Researcher: The target is a DUF6974 domain-containing protein from Alphaproteobacteria: MTTLIVNYTELRFTSEVEMTRYLSQTEEIWNEKVMAMLLESGLQRKTVTQIWNQSDQFKLGIVWEYESLDAFKTCQRIIAEEILPHAQRFGMVAKSFRGVPVLDWRGESGGLRRSNAPDKGIEESMDAEALDQQPD

The starting design is a 74-residue minibinder: DFAEDVFKLPIFIRKKGTPEEKKAWKAFSTVYVFGDDLKNDDDVIKTAKDLGMSDEDTELALKAYSMAANKLYQ

Computed backbone of the complex, before any changes:
């Protein structure tokens, strides 16, 4: 499936204890019912990372991948209604950033691919063919 | 730094905030997480409208926005 919107959410916790408490409750907050609603509405992937390279800050990064702008808007309203009231009990601030993929490299396919590809594409196949023809 | 002012606001409000200020923070935190650049009151209002927030919740969000923008958390 093609991802059309990527959302980043940064959660900054007031303490490590607050971050640990949130992580211990994450499956209750993001329960199976809510996750099913999001997947049915066009969420493709959610990845939660613990940010490790900013000393004295306690942060999680959440990467959200959506199939369309409509999917993003629908899921955003679901999150606001079903998640945020529960998340507000933790000492944290959340901020989101969103964009469209313009370059997409995947290990399964190899090479670089552009969203809304320009007239000039990736020429890896020409290089491989040339290499095979003149080995030294 | 506005992001730092926003981060300090819930700490202050939890300790010293009025019930109305606690409601204002909840409304604003919803706007802040989803909003674009919040450079002025109109940006807050636009985001609140896009999220389907009531007029009452929008006014509460503007109150907390003003507190962060004017550093009223000390």
């Amino acid at each position: 499936m093609t991802t059309l919107i990527v959302n980043y959410t940064e959660l900054r916790f007031t303490s490590e204890v607050e971050m640990t408490r949130y992580l211990s409750q994450t499956e209750e907050i993001w329960n199976e019912k809510v996750m099913a609603m999001l997947l049915e509405s066009g969420l493709q992937r959610k990845t939660v990372t613990q940010i490790w390279n900013q000393s004295d800050q306690f942060k999680l990064g959440i990467v959200w991948e959506y199939e369309s702008l409509d999917a993003f808007k629908t899921c955003q309203r679901i999150i606001a209604e079903e998640i945020l009231p529960h998340a507000q009990r933790f000492g944290m601030v959340a901020k989101s950033f969103r964009g469209v993929p313009v370059l997409d490299w995947r290990g399964e396919s190899g090479g670089l691919r552009r969203s809304n590809a320009p007239d000039k594409g990736i020429e890896e196949s020409m290089d491989a063919e040339a290499l095979d023809q003149q080995p030294d | 730094d506005f992001a730092e002012d926003v981060f300090k606001l819930p700490i202050f409000i939890r300790k010293k905030g009025t019930p109305e200020e606690k409601k204002a923070w909840k409304a604003f935190s919803t706007v802040y997480v989803f909003g674009d650049d919040l450079k002025n009151d109109d940006d807050v209002i636009k985001t609140a409208k896009d999220l389907g927030m009531s007029d009452e919740d929008t006014e509460l969000a503007l109150k907390a926005y003003s507190m962060a923008a004017n550093k009223l958390y000390q």

Where do they meet?

Modeller: The structures and binding effects described here are all computed, not measured. The binder's first two helices and the following loop cover the target's strand residues R12, F13 and V93 to S96, extending to R98 and a helical surface including Q76, A80 and L84. Each variant is compared with the template, the best design so far.

Researcher: What does E4F do in the binder's first helix?

Modeller: It comes out behind in the prediction. Binder E4 forms a salt bridge with target R12, which phenylalanine cannot make. That loss may explain why the variant has no reliable placement on the target.

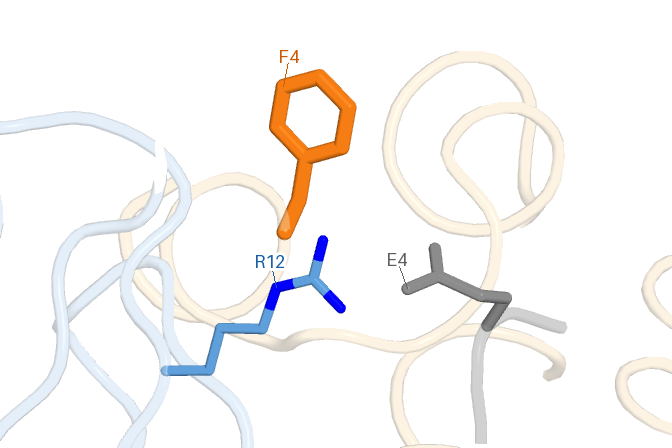
E4F beside target R12, overlaid on the template's pose, with the old side chain gray, the new one orange and target residues blue. Each close-up shows one of several predicted models, with close polar atoms joined by dashes; a bond that most other predictions lack is treated as absent in the text.

Researcher: And F34T, at the end of the second helix?

Modeller: The predicted effect is negative. Binder F34 rests against target Q76, A80 and L84, and its backbone hydrogen-bonds to R98. The variant's pose is uncertain, but threonine is probably too small and polar to cover that patch.

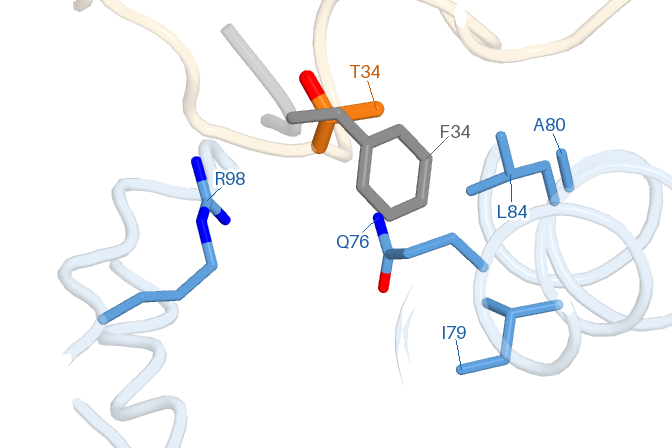
F34T with target Q76, I79, A80, L84 and R98.

Researcher: What about R14N, Y32L and F34P together?

Modeller: They come out behind in the prediction, with no dependable pose. Binder R14 only grazes target R89 to G91, whereas Y32 lies against target V93 and K95. Two aromatic rings disappear and proline may distort the helix end, but the effects cannot be separated.

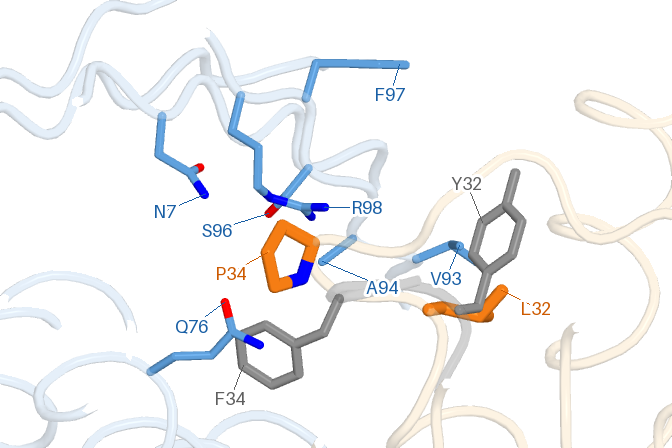
F34P and Y32L overlaid on the template's pose, near target Q76, V93, S96 and R98.

Researcher: How does F34I fare?

Modeller: Its predicted effect is negative, and its placement is unresolved. Isoleucine is hydrophobic too, so the target's helical patch seems to need more, perhaps the reach and flat shape of phenylalanine.

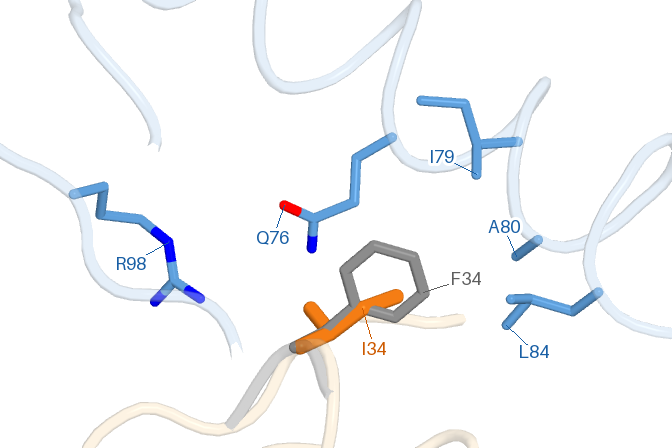
F34I overlaid on the template's pose, near target Q76, A80 and L84.

Researcher: And V33W, one position earlier?

Modeller: It comes out far ahead in the prediction and becomes the template. Valine touches target A94 and K95. Tryptophan keeps A94 and the backbone pairing with S96, reaches T9, L84 and A87, and adds a side-chain hydrogen bond to S96. The large ring plausibly fills space between the target's strands and helix. Nearby, binder F34 gains target I79, and binder D36 gains a backbone hydrogen bond to target K95.

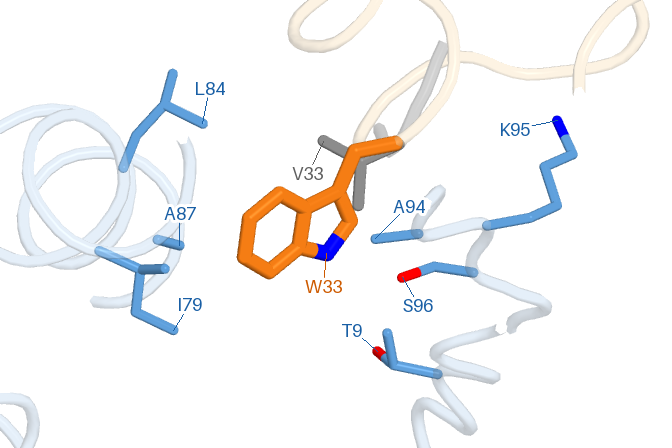
V33W among target T9, L84, A87, A94 and S96.

Researcher: What happens with R14F in the first helix?

Modeller: The prediction is essentially unchanged. Neither side chain holds a lasting contact with the target, and the template keeps arginine.

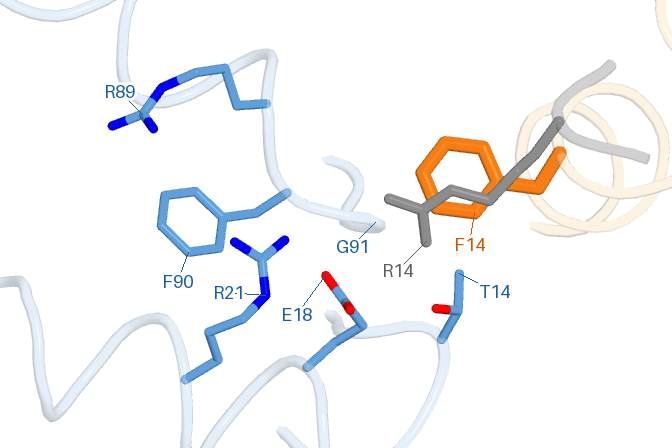
R14F near target E18, R21, R89 and G91.

Researcher: And Y32V in the second helix?

Modeller: The predicted effect is strongly negative. Binder Y32 lies across target V93 and K95. Valine probably cannot span that strand surface, and it suits helices poorly. No trustworthy pose emerges.

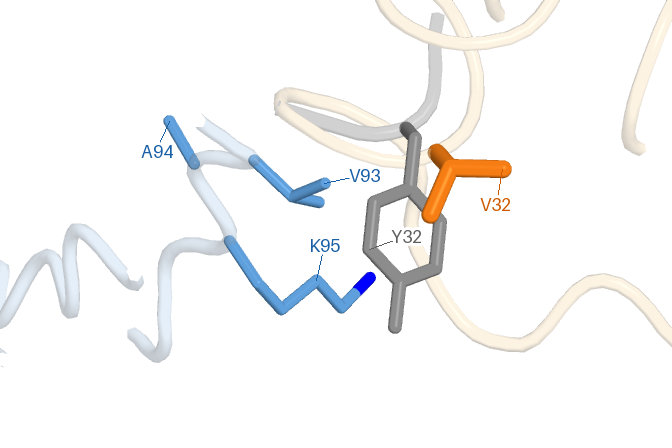
Y32V overlaid on the template's pose, beside target V93, A94 and K95.

Researcher: What of F7D, I11K and W33H combined?

Modeller: That variant comes out far behind in the prediction, its placement uncertain. Binder F7 covers target R12, F13 and T14, and binder I11 also meets T14. Both become charged while the ring at position 33 shrinks, and any of these changes could contribute.

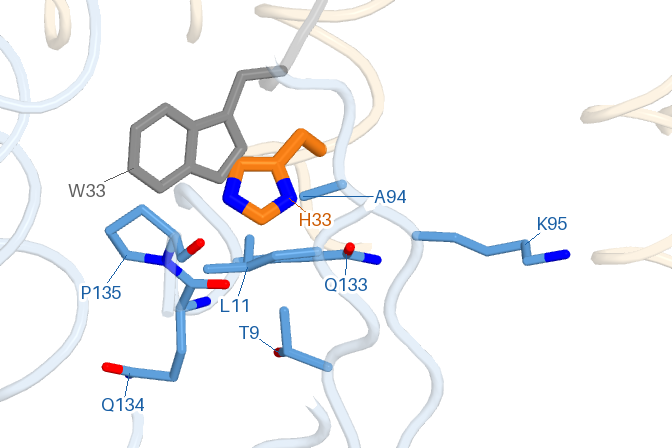
W33H with target T9, L11, A94 and K95.

Researcher: How does E4K compare?

Modeller: It has a large negative predicted effect and no settled pose. Lysine replaces the salt-bridge partner of target R12 with a like charge, which presumably repels it. Together with E4F, this suggests that the acid matters.

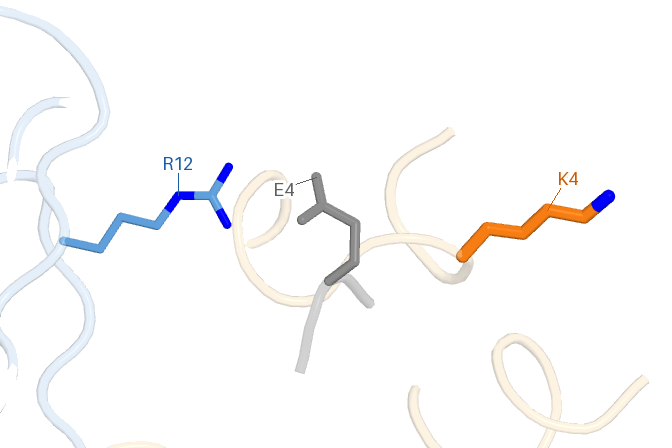
E4K overlaid on the template's pose, beside target R12.

Researcher: And Y32D?

Modeller: Far behind in the prediction, with no reliable arrangement. Aspartate might in principle pair with target K95, but like valine it lacks tyrosine's broad surface for covering V93 and K95.

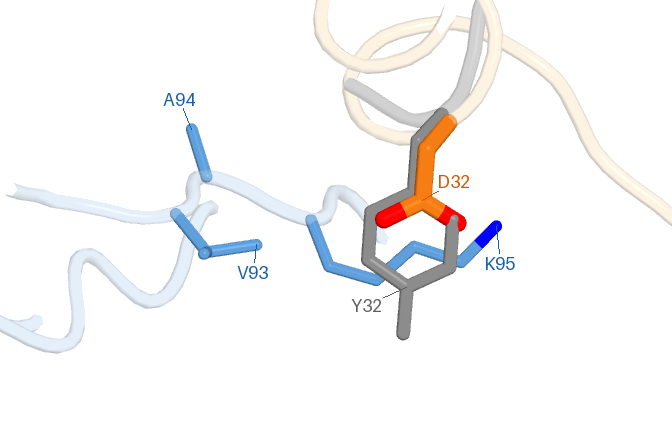
Y32D overlaid on the template's pose, beside target V93, A94 and K95.

Researcher: What does R14Y do?

Modeller: The predicted effect is about neutral, so the template stays. Like arginine and phenylalanine, tyrosine finds no consistent partner on the target here.

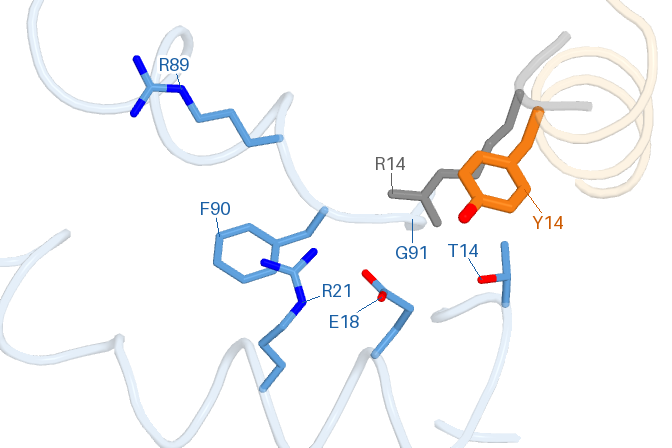
R14Y near target E18, R21, R89 and G91.

Researcher: What about P19E, A27L and W33Q, all in the second helix?

Modeller: Together they come out behind in the prediction. Binder positions 19 and 27 have no stable target contact before or after. Q33 keeps target A94 and the backbone pairing with S96, but loses T9, L84 and A87. Binder F34 also loses target I79 and A80, and D36 its bond to target K95. Removing tryptophan is the likeliest cause, though it is not isolated.

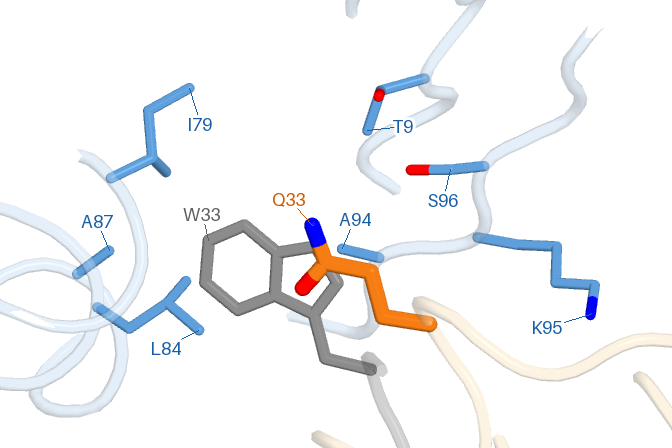
W33Q among target T9, L84, A87, A94 and S96.

Researcher: And I11T, F34Q and G35N?

Modeller: The predicted effect is strongly negative, and the complex cannot be placed with confidence. Polar side chains replace binder I11, against target T14, and F34, against target Q76, I79 and A80. Binder G35 hydrogen-bonds through its backbone to target K95 and R98, perhaps in a loop shape easiest for glycine. Their individual shares are unknown.

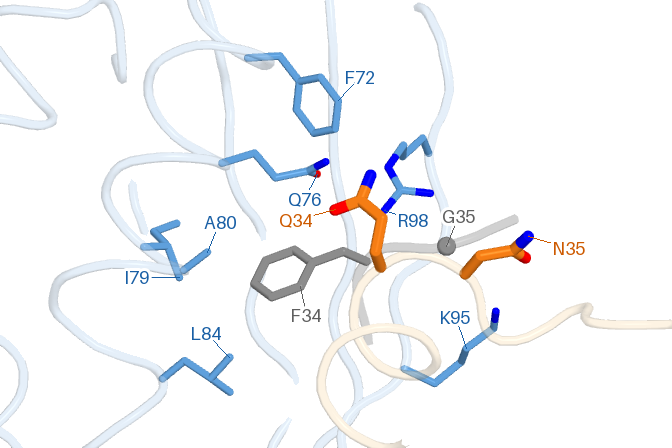
F34Q and G35N overlaid on the template's pose, near target Q76, I79, A80, K95 and R98.

Researcher: How do P10H, W33Q and M53K fare together?

Modeller: They come out ahead in the prediction, and all three enter the template. In the first helix, binder P10 touches only target V93, while histidine adds G91 and M92 and hydrogen-bonds to the M92 backbone. Binder F7 gains target V93, and binder R14 reaches target G91 and the R89 backbone.

Binder Q33 still bonds to target S96 but gives up T9, L84 and A87. Packing is also lost between binder K26 and target Q88, and between binder F34 and target I79 and A80. K53, in a binder loop, has no regular target contact. Histidine may outweigh the losses, but that is an inference.

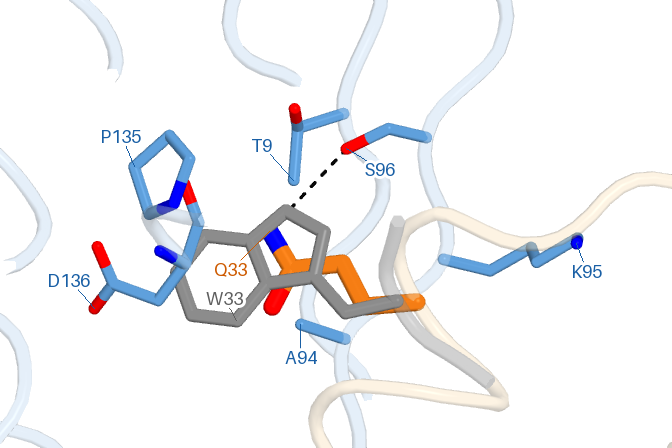
W33Q near target T9, A94, K95 and S96, with the old binder overlaid on the new pose.

Researcher: And K49L in the third helix?

Modeller: It comes out about level in the prediction and is not kept. Neither residue engages the target steadily.

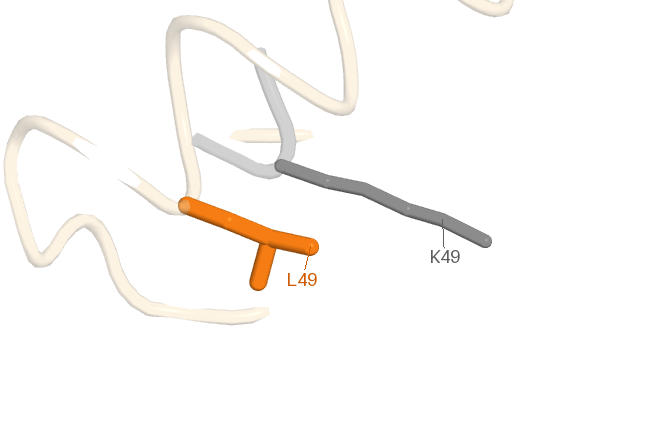
K49L, with no target residue close enough to draw.

Researcher: What about K22F in the second helix?

Modeller: The prediction hardly moves, and lysine stays. It has no persistent target contact, and phenylalanine only brushes target Q88, apparently too lightly to matter.

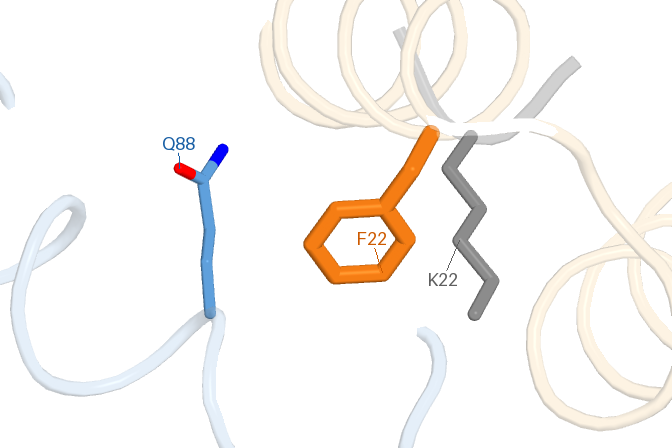
K22F beside target Q88.

Researcher: And Q33W?

Modeller: The predicted effect is positive, making this the template. Tryptophan recovers target T9, L84 and A87 while keeping A94, K95 and the bonds to S96. Binder K26 regains target Q88 and binder D36 forms a salt bridge with target R98, although R14 loses its bond to target R89. This single substitution shows that the prediction prefers tryptophan to glutamine here, so the earlier gain likely comes from P10H, M53K or both.

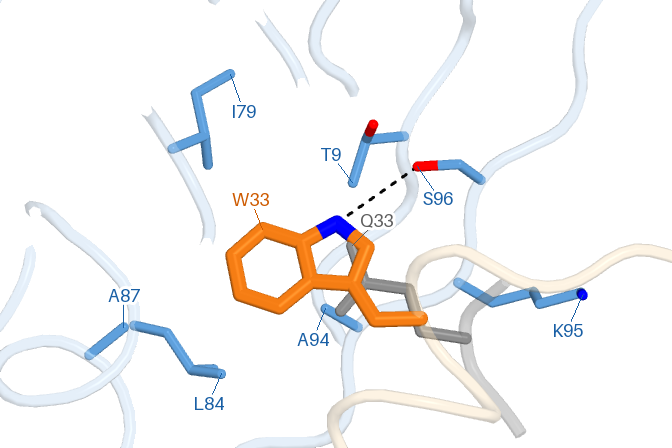
Q33W among target T9, L84, A87, A94, K95 and S96.

Researcher: Which design is best overall?

Modeller: The one carrying P10H, V33W and M53K, which comes out far ahead of the start in the prediction and has a confidently modelled interface: DFAEDVFKLHIFIRKKGTPEEKKAWKAFSTVYWFGDDLKNDDDVIKTAKDLGKSDEDTELALKAYSMAANKLYQ

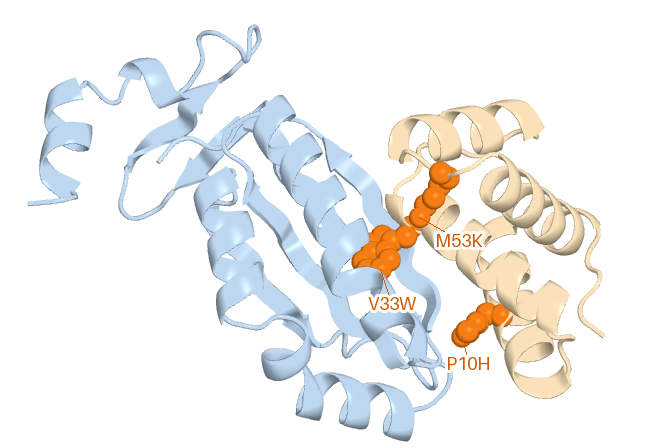
The final complex, with the target pale blue, the binder pale orange and side chains that differ from the start as orange spheres.

Researcher: What does this target want from a binder?

Modeller: The predictions favor an aromatic run ending the binder's second helix: Y32 over target V93 and K95, W33 bridging strands and helix while bonding to target S96, and F34 against target Q76, I79 and A80. Acids flank the interface, with binder E4 pairing with target R12 and D36 with target R98, although D36 is never varied. In the first helix, the favored design has F7 over target R12 to T14 and H10 bonding to the target's M92 backbone, though neither is changed alone.

The predictions argue against removing or reversing the charge at binder position 4, and against smaller side chains at 32 to 34, even hydrophobic ones. The hydrophobic substitutions at 14, 22 and 49, which make little or no contact, bring no predicted gain.